# Interface changes in a minibinder for an Mss4-like protein

Target, an Mss4-like protein from Agaricineae: MRKALISQPTEPDVEVRDGHHDVPAGIFEALKRRRAAPASKLVSDFEGGVSDLIQSADEASGTSRNKHDLLCPRAKCGSLILRAGVGKWVERASVQMEPLGTQSPDLAALPTPPETAQWWLITPSPMEFENVGFTRPVQSLTELGRKIKLLTCAECDLGPLGWSQEGGTEFWLACSRVAYRS

Starting binder, 69 residues: MSKEEKEKLREMMKFVIYTFYKYLDENDEALEKLAKKFGISDEDLDKLYTEIQRAVHREIRKFFEELAQ

Predicted structure:
């Protein structure tokens, strides 16, 4: 394999001579923001709460779909997680997604099981997502007797955004743990 | 490229990415056994797994975005 101190010795001196005069300062910032995080809100920013996030796509079925694209909630990321209309709104028991006694500081706290939480359900396949990654099955976390895998942002690795049972075809995102495109 | 052609490429991209994820998932137990054989901890395996997924996802997405311009 390799070895050494991988992190440093790239070609440092040869390529950079004088960048300031050749390129206006704002261009590098614009290039770094080529896919700048889109305007977005968290569920707590909506006065109507979840009702502002649901569209009634099918009166006959009563199925409530996400009205907005779902984005990574990390402000400087904003990667597209799920397109509008793909998720199904479901209110069901919360699921423990953090290891015992821990809480992700960058994500909203969830109610303690069996208290209810609000979810976007995605089925039948992870191909419905745009940019979601998965953990290995977590040894200490189960739902209905099966280990769960946690969903993360595939771009910046922020998580847990949601969960799925090992071997399952249902993928759950917490409504409070994604952002909503404005 | 037309809007319709770009959407077809995006669907192919998602298929490739999530077929890779499915392969990793189906072989998680075998990967765990191999890690134990080589003395790699579960914590290091979890990190490696996640980092590899993210790296592969990004490179496949970059490839397809360049095809679509």

The binder meets the target through two helices. Helix 1 runs from target R83 and E130 past M127 and F134 to K149 and R136. Helix 2 also reaches R136 and F134, then continues to N131 and the loop bearing A154, E155 and D157. All structures and binding effects described here are computed, and none is measured.

Each step alters the parent, the best design so far, and is judged against it. Changed residues always belong to the binder.

## The R136 loop and the polar rim

Step 1 is Y49E/R61K, both in helix 2. Y49 rests against target T135 and R136, while R61 hydrogen-bonds to target N131 and pairs with E155. Were the binder to take on these changes, the predicted result would be a loss of binding. K61 keeps both partners, and E49 gains a salt bridge to R136 but leaves T135. Helix 1 also loses contacts with target R83 and E130. An ion pair may be a poor substitute for the tyrosine's broad ring, though neither change is tested alone.

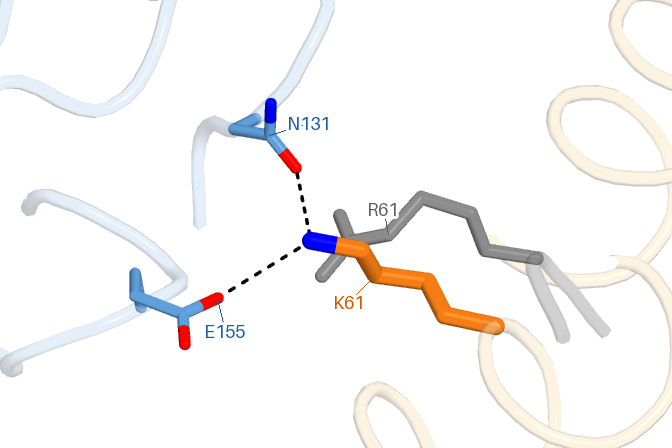
R61K beside target N131 and E155, with the old side chain gray, the new one orange and target residues blue. Throughout, dashed lines are the polar contacts of just the one model drawn; the text counts only contacts that most of the models share.

Step 2 is E7D/D46E/Q53F. E7 in helix 1 and D46 in helix 2 form salt bridges with target R83 and R136, respectively, and Q53 hydrogen-bonds to the backbone of target F134. The modelled complex suggests poorer binding. The shorter D7 has no stable partner, E46 meets R136 without the salt bridge, and F53 lies against target G133. The binder settles differently, and its H57 loses a hydrogen bond to N131. These lost polar links may together account for the decline.

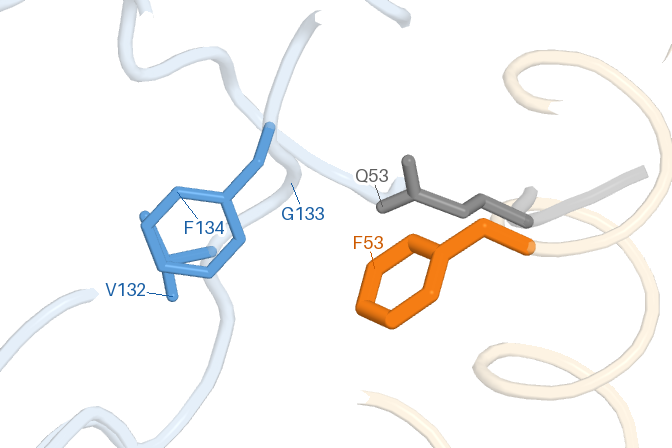
Q53F beside target V132, G133 and F134.

Step 3 is R10K/D46N. R10 pairs with target E130 while lying against the like-charged R83, and D46 pairs with R136. Edited this way, the binder is predicted to bind about as strongly as before. K10 stays near R83 but loses E130, and N46 hydrogen-bonds to R136. Neither original salt bridge appears essential, perhaps because binder K14 also serves E130 and other acids surround R136. The parent is kept.

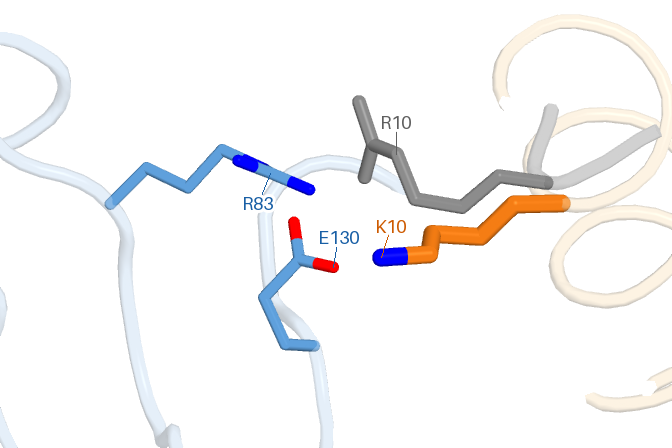
R10K beside target R83 and E130.

Step 4 is K14V/H57F. K14 in helix 1 pairs with target E130 and hydrogen-bonds to the M127 backbone. H57 in helix 2 hydrogen-bonds to target N131 and touches A154. The pair is expected to weaken binding greatly. No reliable bound arrangement emerges, so the new contacts are unknown. Neither valine nor phenylalanine can supply those side-chain hydrogen bonds, a plausible cause that cannot be assigned to one position.

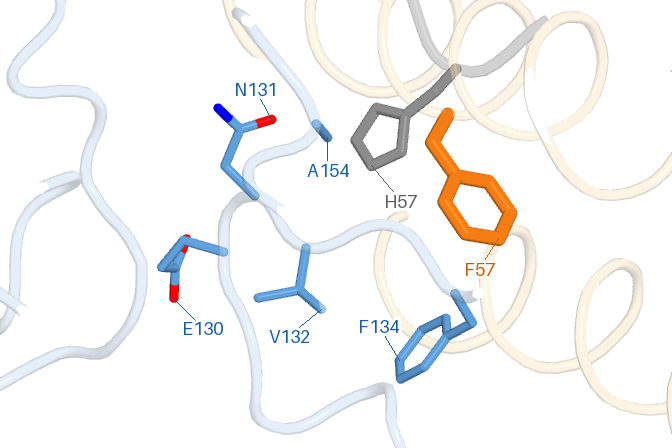
H57F beside target E130, N131, V132, F134 and A154.

## The A154–D157 loop and R136

Step 5 is R58Y. In helix 2, R58 binds target E155 through a salt bridge and a hydrogen bond to its backbone. On the predictions, this is a non-event for binding, and it is not adopted. Y58 gives up E155 and only grazes target L31. The arginine's contacts probably add little, with binder R61 available to pair with the same glutamate.

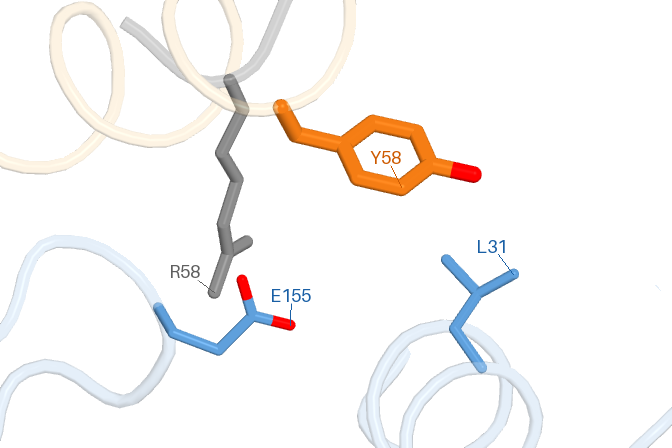
R58Y beside target L31 and E155.

Step 6 is D28T, at a helix 1 position that forms a salt bridge with target R136. Its computed effect on binding is negligible, so the parent stands. T28 lies against R136, while binder Y21 gains contact with target V132 and the backbone of binder D42 hydrogen-bonds to R136. Either these gains offset the lost charge pair, or that pair is worth little.

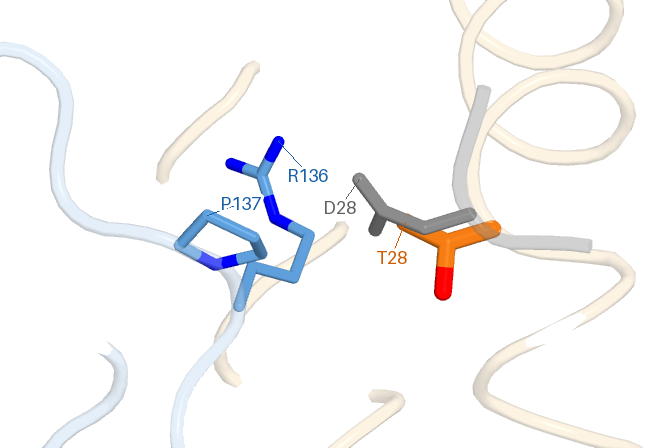
D28T beside target R136 and P137.

Step 7 is R54E. R54 in helix 2 lies along target A154 and D157 and forms a salt bridge with the latter. Were the binder to take on this change, the predicted result would be a severe loss of binding. The complex can no longer be modelled with confidence. The likely reason is that the reversal both removes the salt bridge and puts a negative charge beside the acidic E155 and D157.

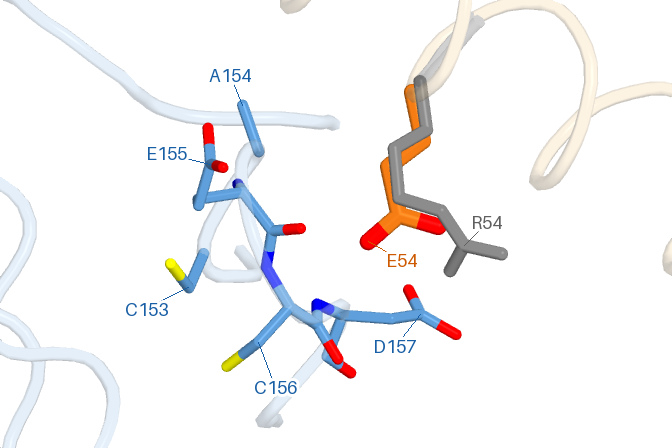
R54E beside target C153, A154, E155, C156 and D157.

Step 8 is D46E/Y49D. D46 pairs with target R136, and Y49 covers T135 and R136. The calculation suggests much poorer binding. E46 keeps the salt bridge, but the small D49 retains only R136. Further along helix 2, Q53 and H57 lose their hydrogen bonds, and R54 leaves target A154. As in step 1, an acid replaces the tyrosine, so its ring may help seat the whole helix, although D46E could contribute.

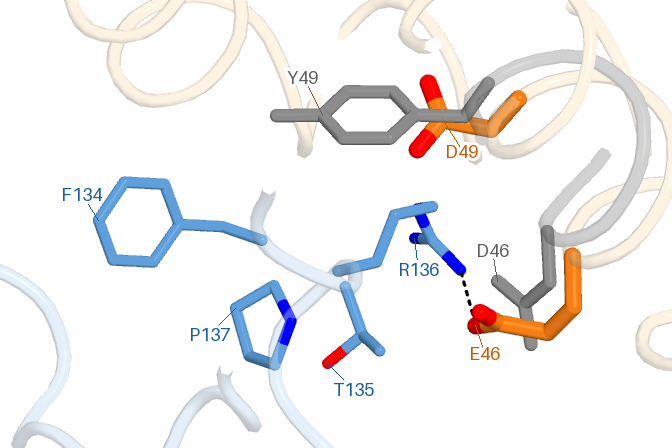
Y49D and D46E beside target F134, T135, R136 and P137.

## Along helix 1 and across to F134

Step 9 is R10Y/D25Q. R10 touches target R83 and pairs with E130, and D25 pairs with target K149. With these changes the binder should, by prediction, bind about as strongly, and the parent is retained. Y10 hydrogen-bonds to E130, whereas Q25 merely brushes F134 and K149. Binder E7 loses R83, D28 switches from R136 to K149, and D42 takes up R136. This exchange among neighboring acids may cushion the loss of D25.

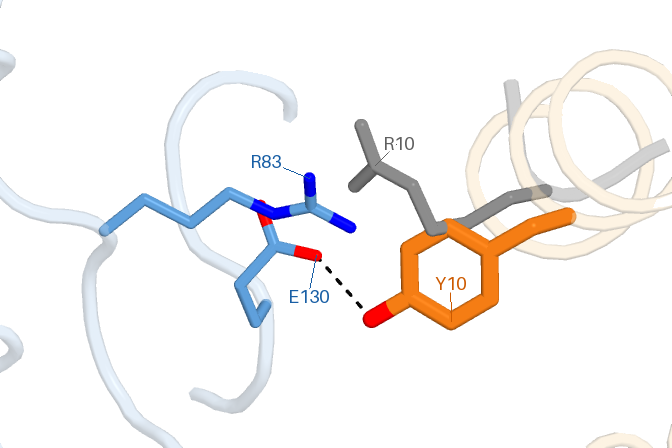
R10Y beside target R83 and E130.

Step 10 is F15L, where the phenylalanine rests on target M127. It is expected to leave binding essentially as is, and it is not carried forward. L15 makes the same contact, which suggests that the flexible methionine accepts an aliphatic partner as readily as a ring.

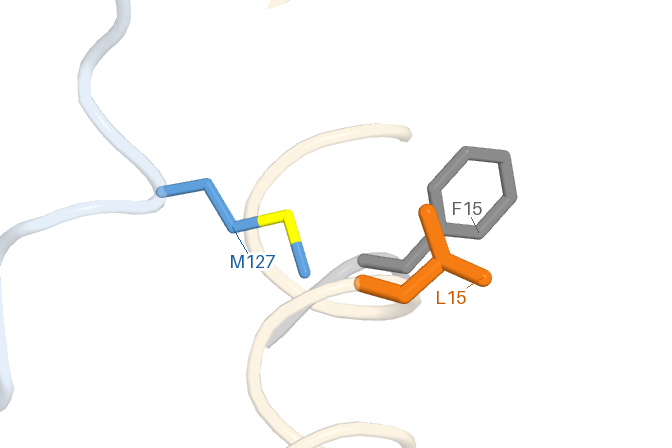
F15L beside target M127.

Step 11 is D28N, again altering the aspartate that pairs with target R136. By prediction, this is a gain for binding, and the design becomes the parent. N28 hydrogen-bonds to R136, and binder E32 now lies against that arginine. An amide may preserve a polar link while easing the crowding of acids there. Since the uncharged threonine brings no gain, removing the charge is probably not enough by itself.

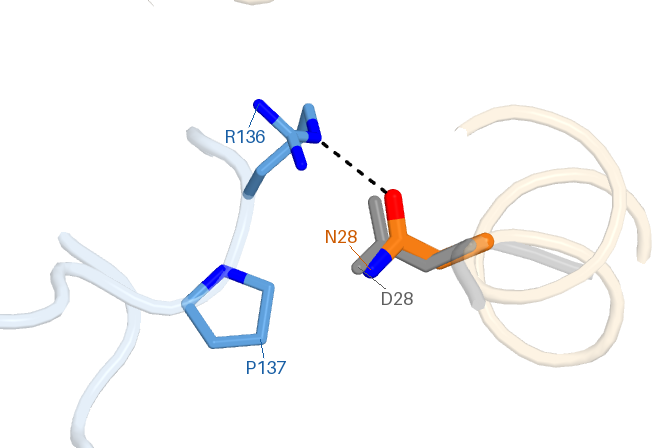
D28N beside target R136 and P137.

Step 12 is D25E/A30L, both in helix 1. D25 pairs with target K149, and A30 has no lasting target contact. The computed effect on binding is favorable, and both changes enter the parent. E25 keeps the salt bridge and also lies along K149, although binder Y21 leaves target G133. L30 stays clear of the target. The longer acid may fit the lysine better and leucine may help the binder's own fold, but their contributions are not separated.

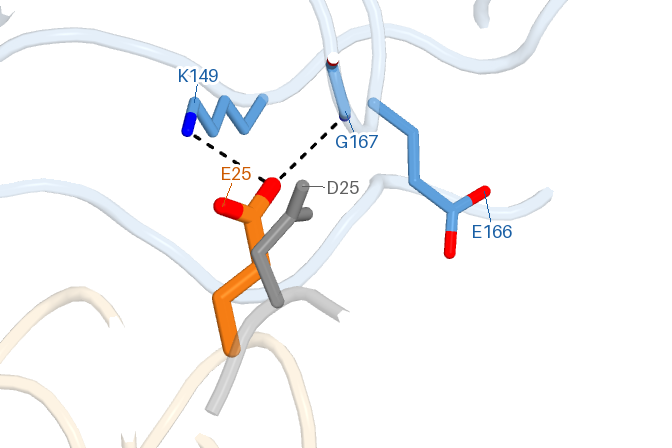
D25E beside target K149, E166 and G167.

Step 13 is E11K/K22T/T50M. In helix 1, E11 just reaches target M127 and K22 has no persistent partner. In helix 2, T50 skims target F134, T135 and D157. Were the binder to take on all three, the predicted result would be an improvement in binding, so this design becomes the parent. K11 and T22 add no contacts, whereas M50 nestles against F134, T135 and T152. Methionine filling space that threonine leaves open is the most visible explanation, though it is not tested alone.

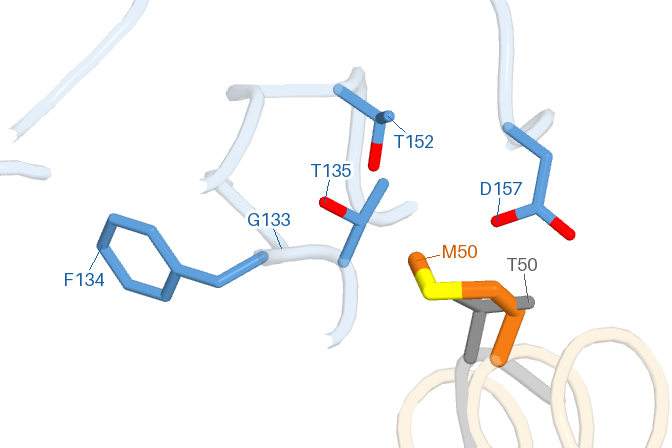
T50M beside target G133, F134, T135, T152 and D157.

Step 14 is R10Q/F15Y/E32L. R10 contacts target R83 and E130, F15 rests on M127, and E32 lies against R136 in a salt bridge. The model suggests poorer binding. Q10 hydrogen-bonds to E130 and Y15 stays on M127, but L32 hardly reaches R136. The salt bridges from binder E7 to R83 and D42 to R136 also disappear. Several small electrostatic losses may add up, with no single cause evident.

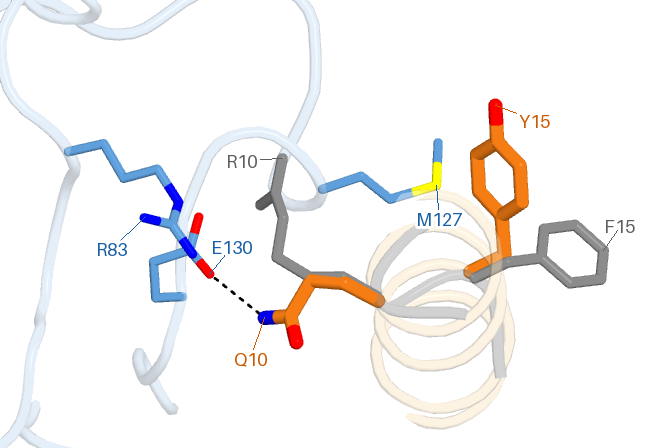
R10Q and F15Y beside target R83, M127 and E130.

## Around R136 and N131

Step 15 is E32S, which alters only the glutamate lying against and paired with target R136. So edited, the binder is predicted to bind about as strongly, and the parent stays. S32 hydrogen-bonds to R136. A polar contact seems sufficient here, so the lost charge at position 32 is unlikely to explain step 14 alone.

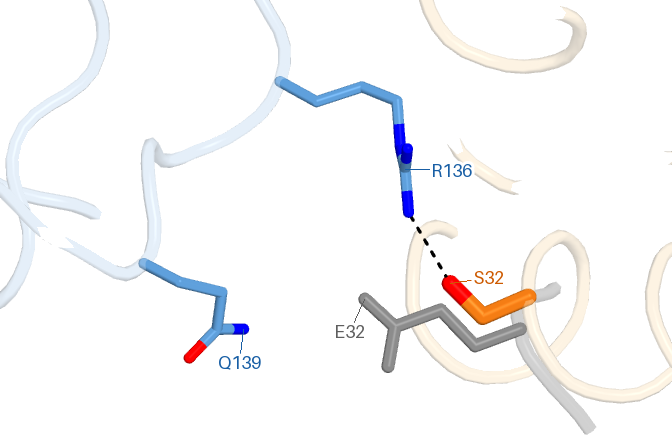
E32S beside target R136 and Q139.

Step 16 is T19A/I60V, one change in each helix, at positions without regular target contacts. The pair is expected to leave binding much as it is and is not kept. The smaller residues also stay off the target. Binder K14 gains a hydrogen bond to the F129 backbone and Y21 engages K149, while H57 loses its hydrogen bond to N131. These indirect adjustments may roughly cancel.

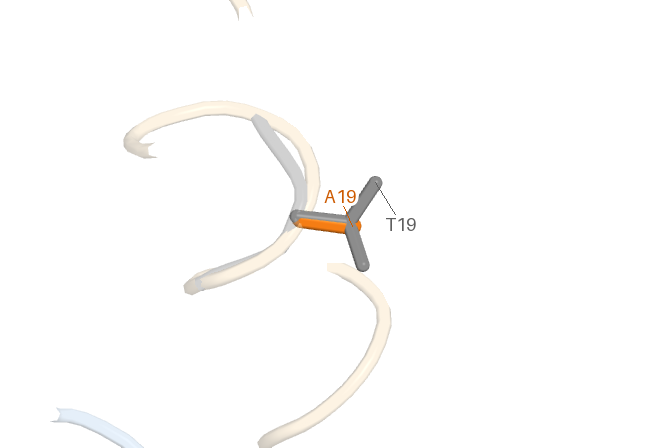
T19A, with no target residue close enough to be drawn.

Step 17 is E32Q/L45K/Y49E. All three original residues lie against target R136, with E32 also forming a salt bridge and Y49 also touching T135. On the predictions, this is a heavy loss for binding. Q32 disengages, K45 puts a positive charge near R136, and E49 pairs with it. The binder moves on the target, and its D42 and D46 lose their salt bridges to R136. Repulsion and the loss of nonpolar cover around the arginine probably both matter.

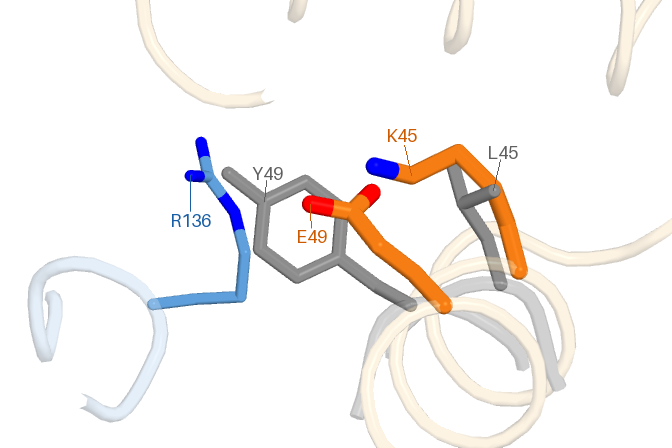
Y49E and L45K beside target R136, with the old binder laid onto the new pose.

Step 18 is Q53A/H57N. Q53 hydrogen-bonds to the target F134 backbone, and H57 hydrogen-bonds to N131 while touching it and A154. The computed effect on binding is close to none, and the parent is unchanged. A53 has no stable contact, but N57 preserves the hydrogen bond to N131, and binder Y18 and Y21 gain contact with target V132 and G133. The glutamine thus appears dispensable in this setting, and a smaller polar residue seems adequate at 57.

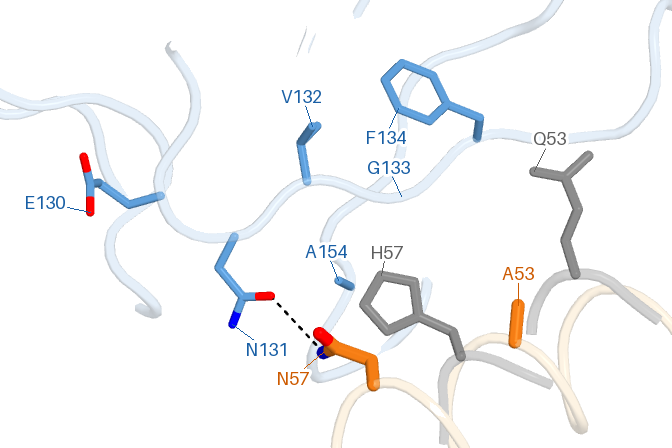
H57N and Q53A beside target E130, N131, V132, G133, F134 and A154.

## The interface as a whole

The best design is the one made in step 13, carrying E11K/K22T/D25E/D28N/A30L/T50M. Its complex is modelled with confidence, and it is predicted to bind far better than the starting binder.

Final binder: MSKEEKEKLRKMMKFVIYTFYTYLEENNELLEKLAKKFGISDEDLDKLYMEIQRAVHREIRKFFEELAQ

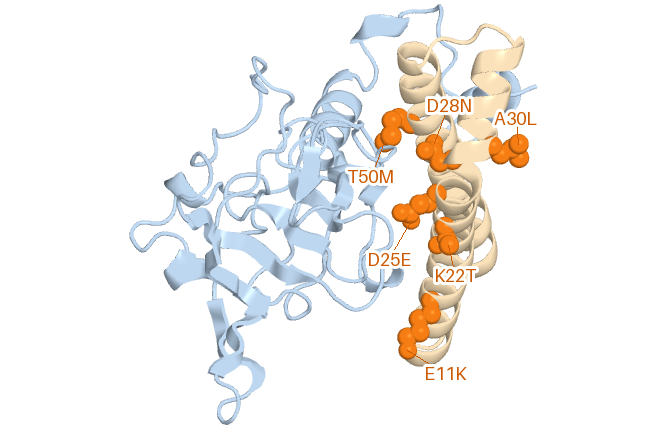
The whole final complex, with the target pale blue, the binder pale orange and side chains that differ from the start as orange spheres.

The predictions favor a nonpolar center over target M127, F134 and T135. Binder Y18 and Y21 lie against F134, though neither is varied. Position 15 accepts phenylalanine or leucine against M127, and methionine at 50, part of a favorable combination, reaches F134, T135 and T152.

Around target R136, they favor L45 and Y49 for cover, asparagine at 28, and nearby acids or other polar side chains. Elsewhere the preferred design has glutamate at 25 for K149, arginine at 54 for D157, lysine at 14 for E130 and the M127 backbone, and a hydrogen-bonding residue at 57 for N131. Positions 10 and 58 are more permissive.

The clearest thing to avoid is an acid at 54. Acids at 49, lysine at 45, and nonpolar residues at both 14 and 57 are also disfavored, although that evidence comes from combined changes. Across this site, a new salt bridge is no guarantee of stronger predicted binding, particularly when it replaces a large side chain that covers the target's surface.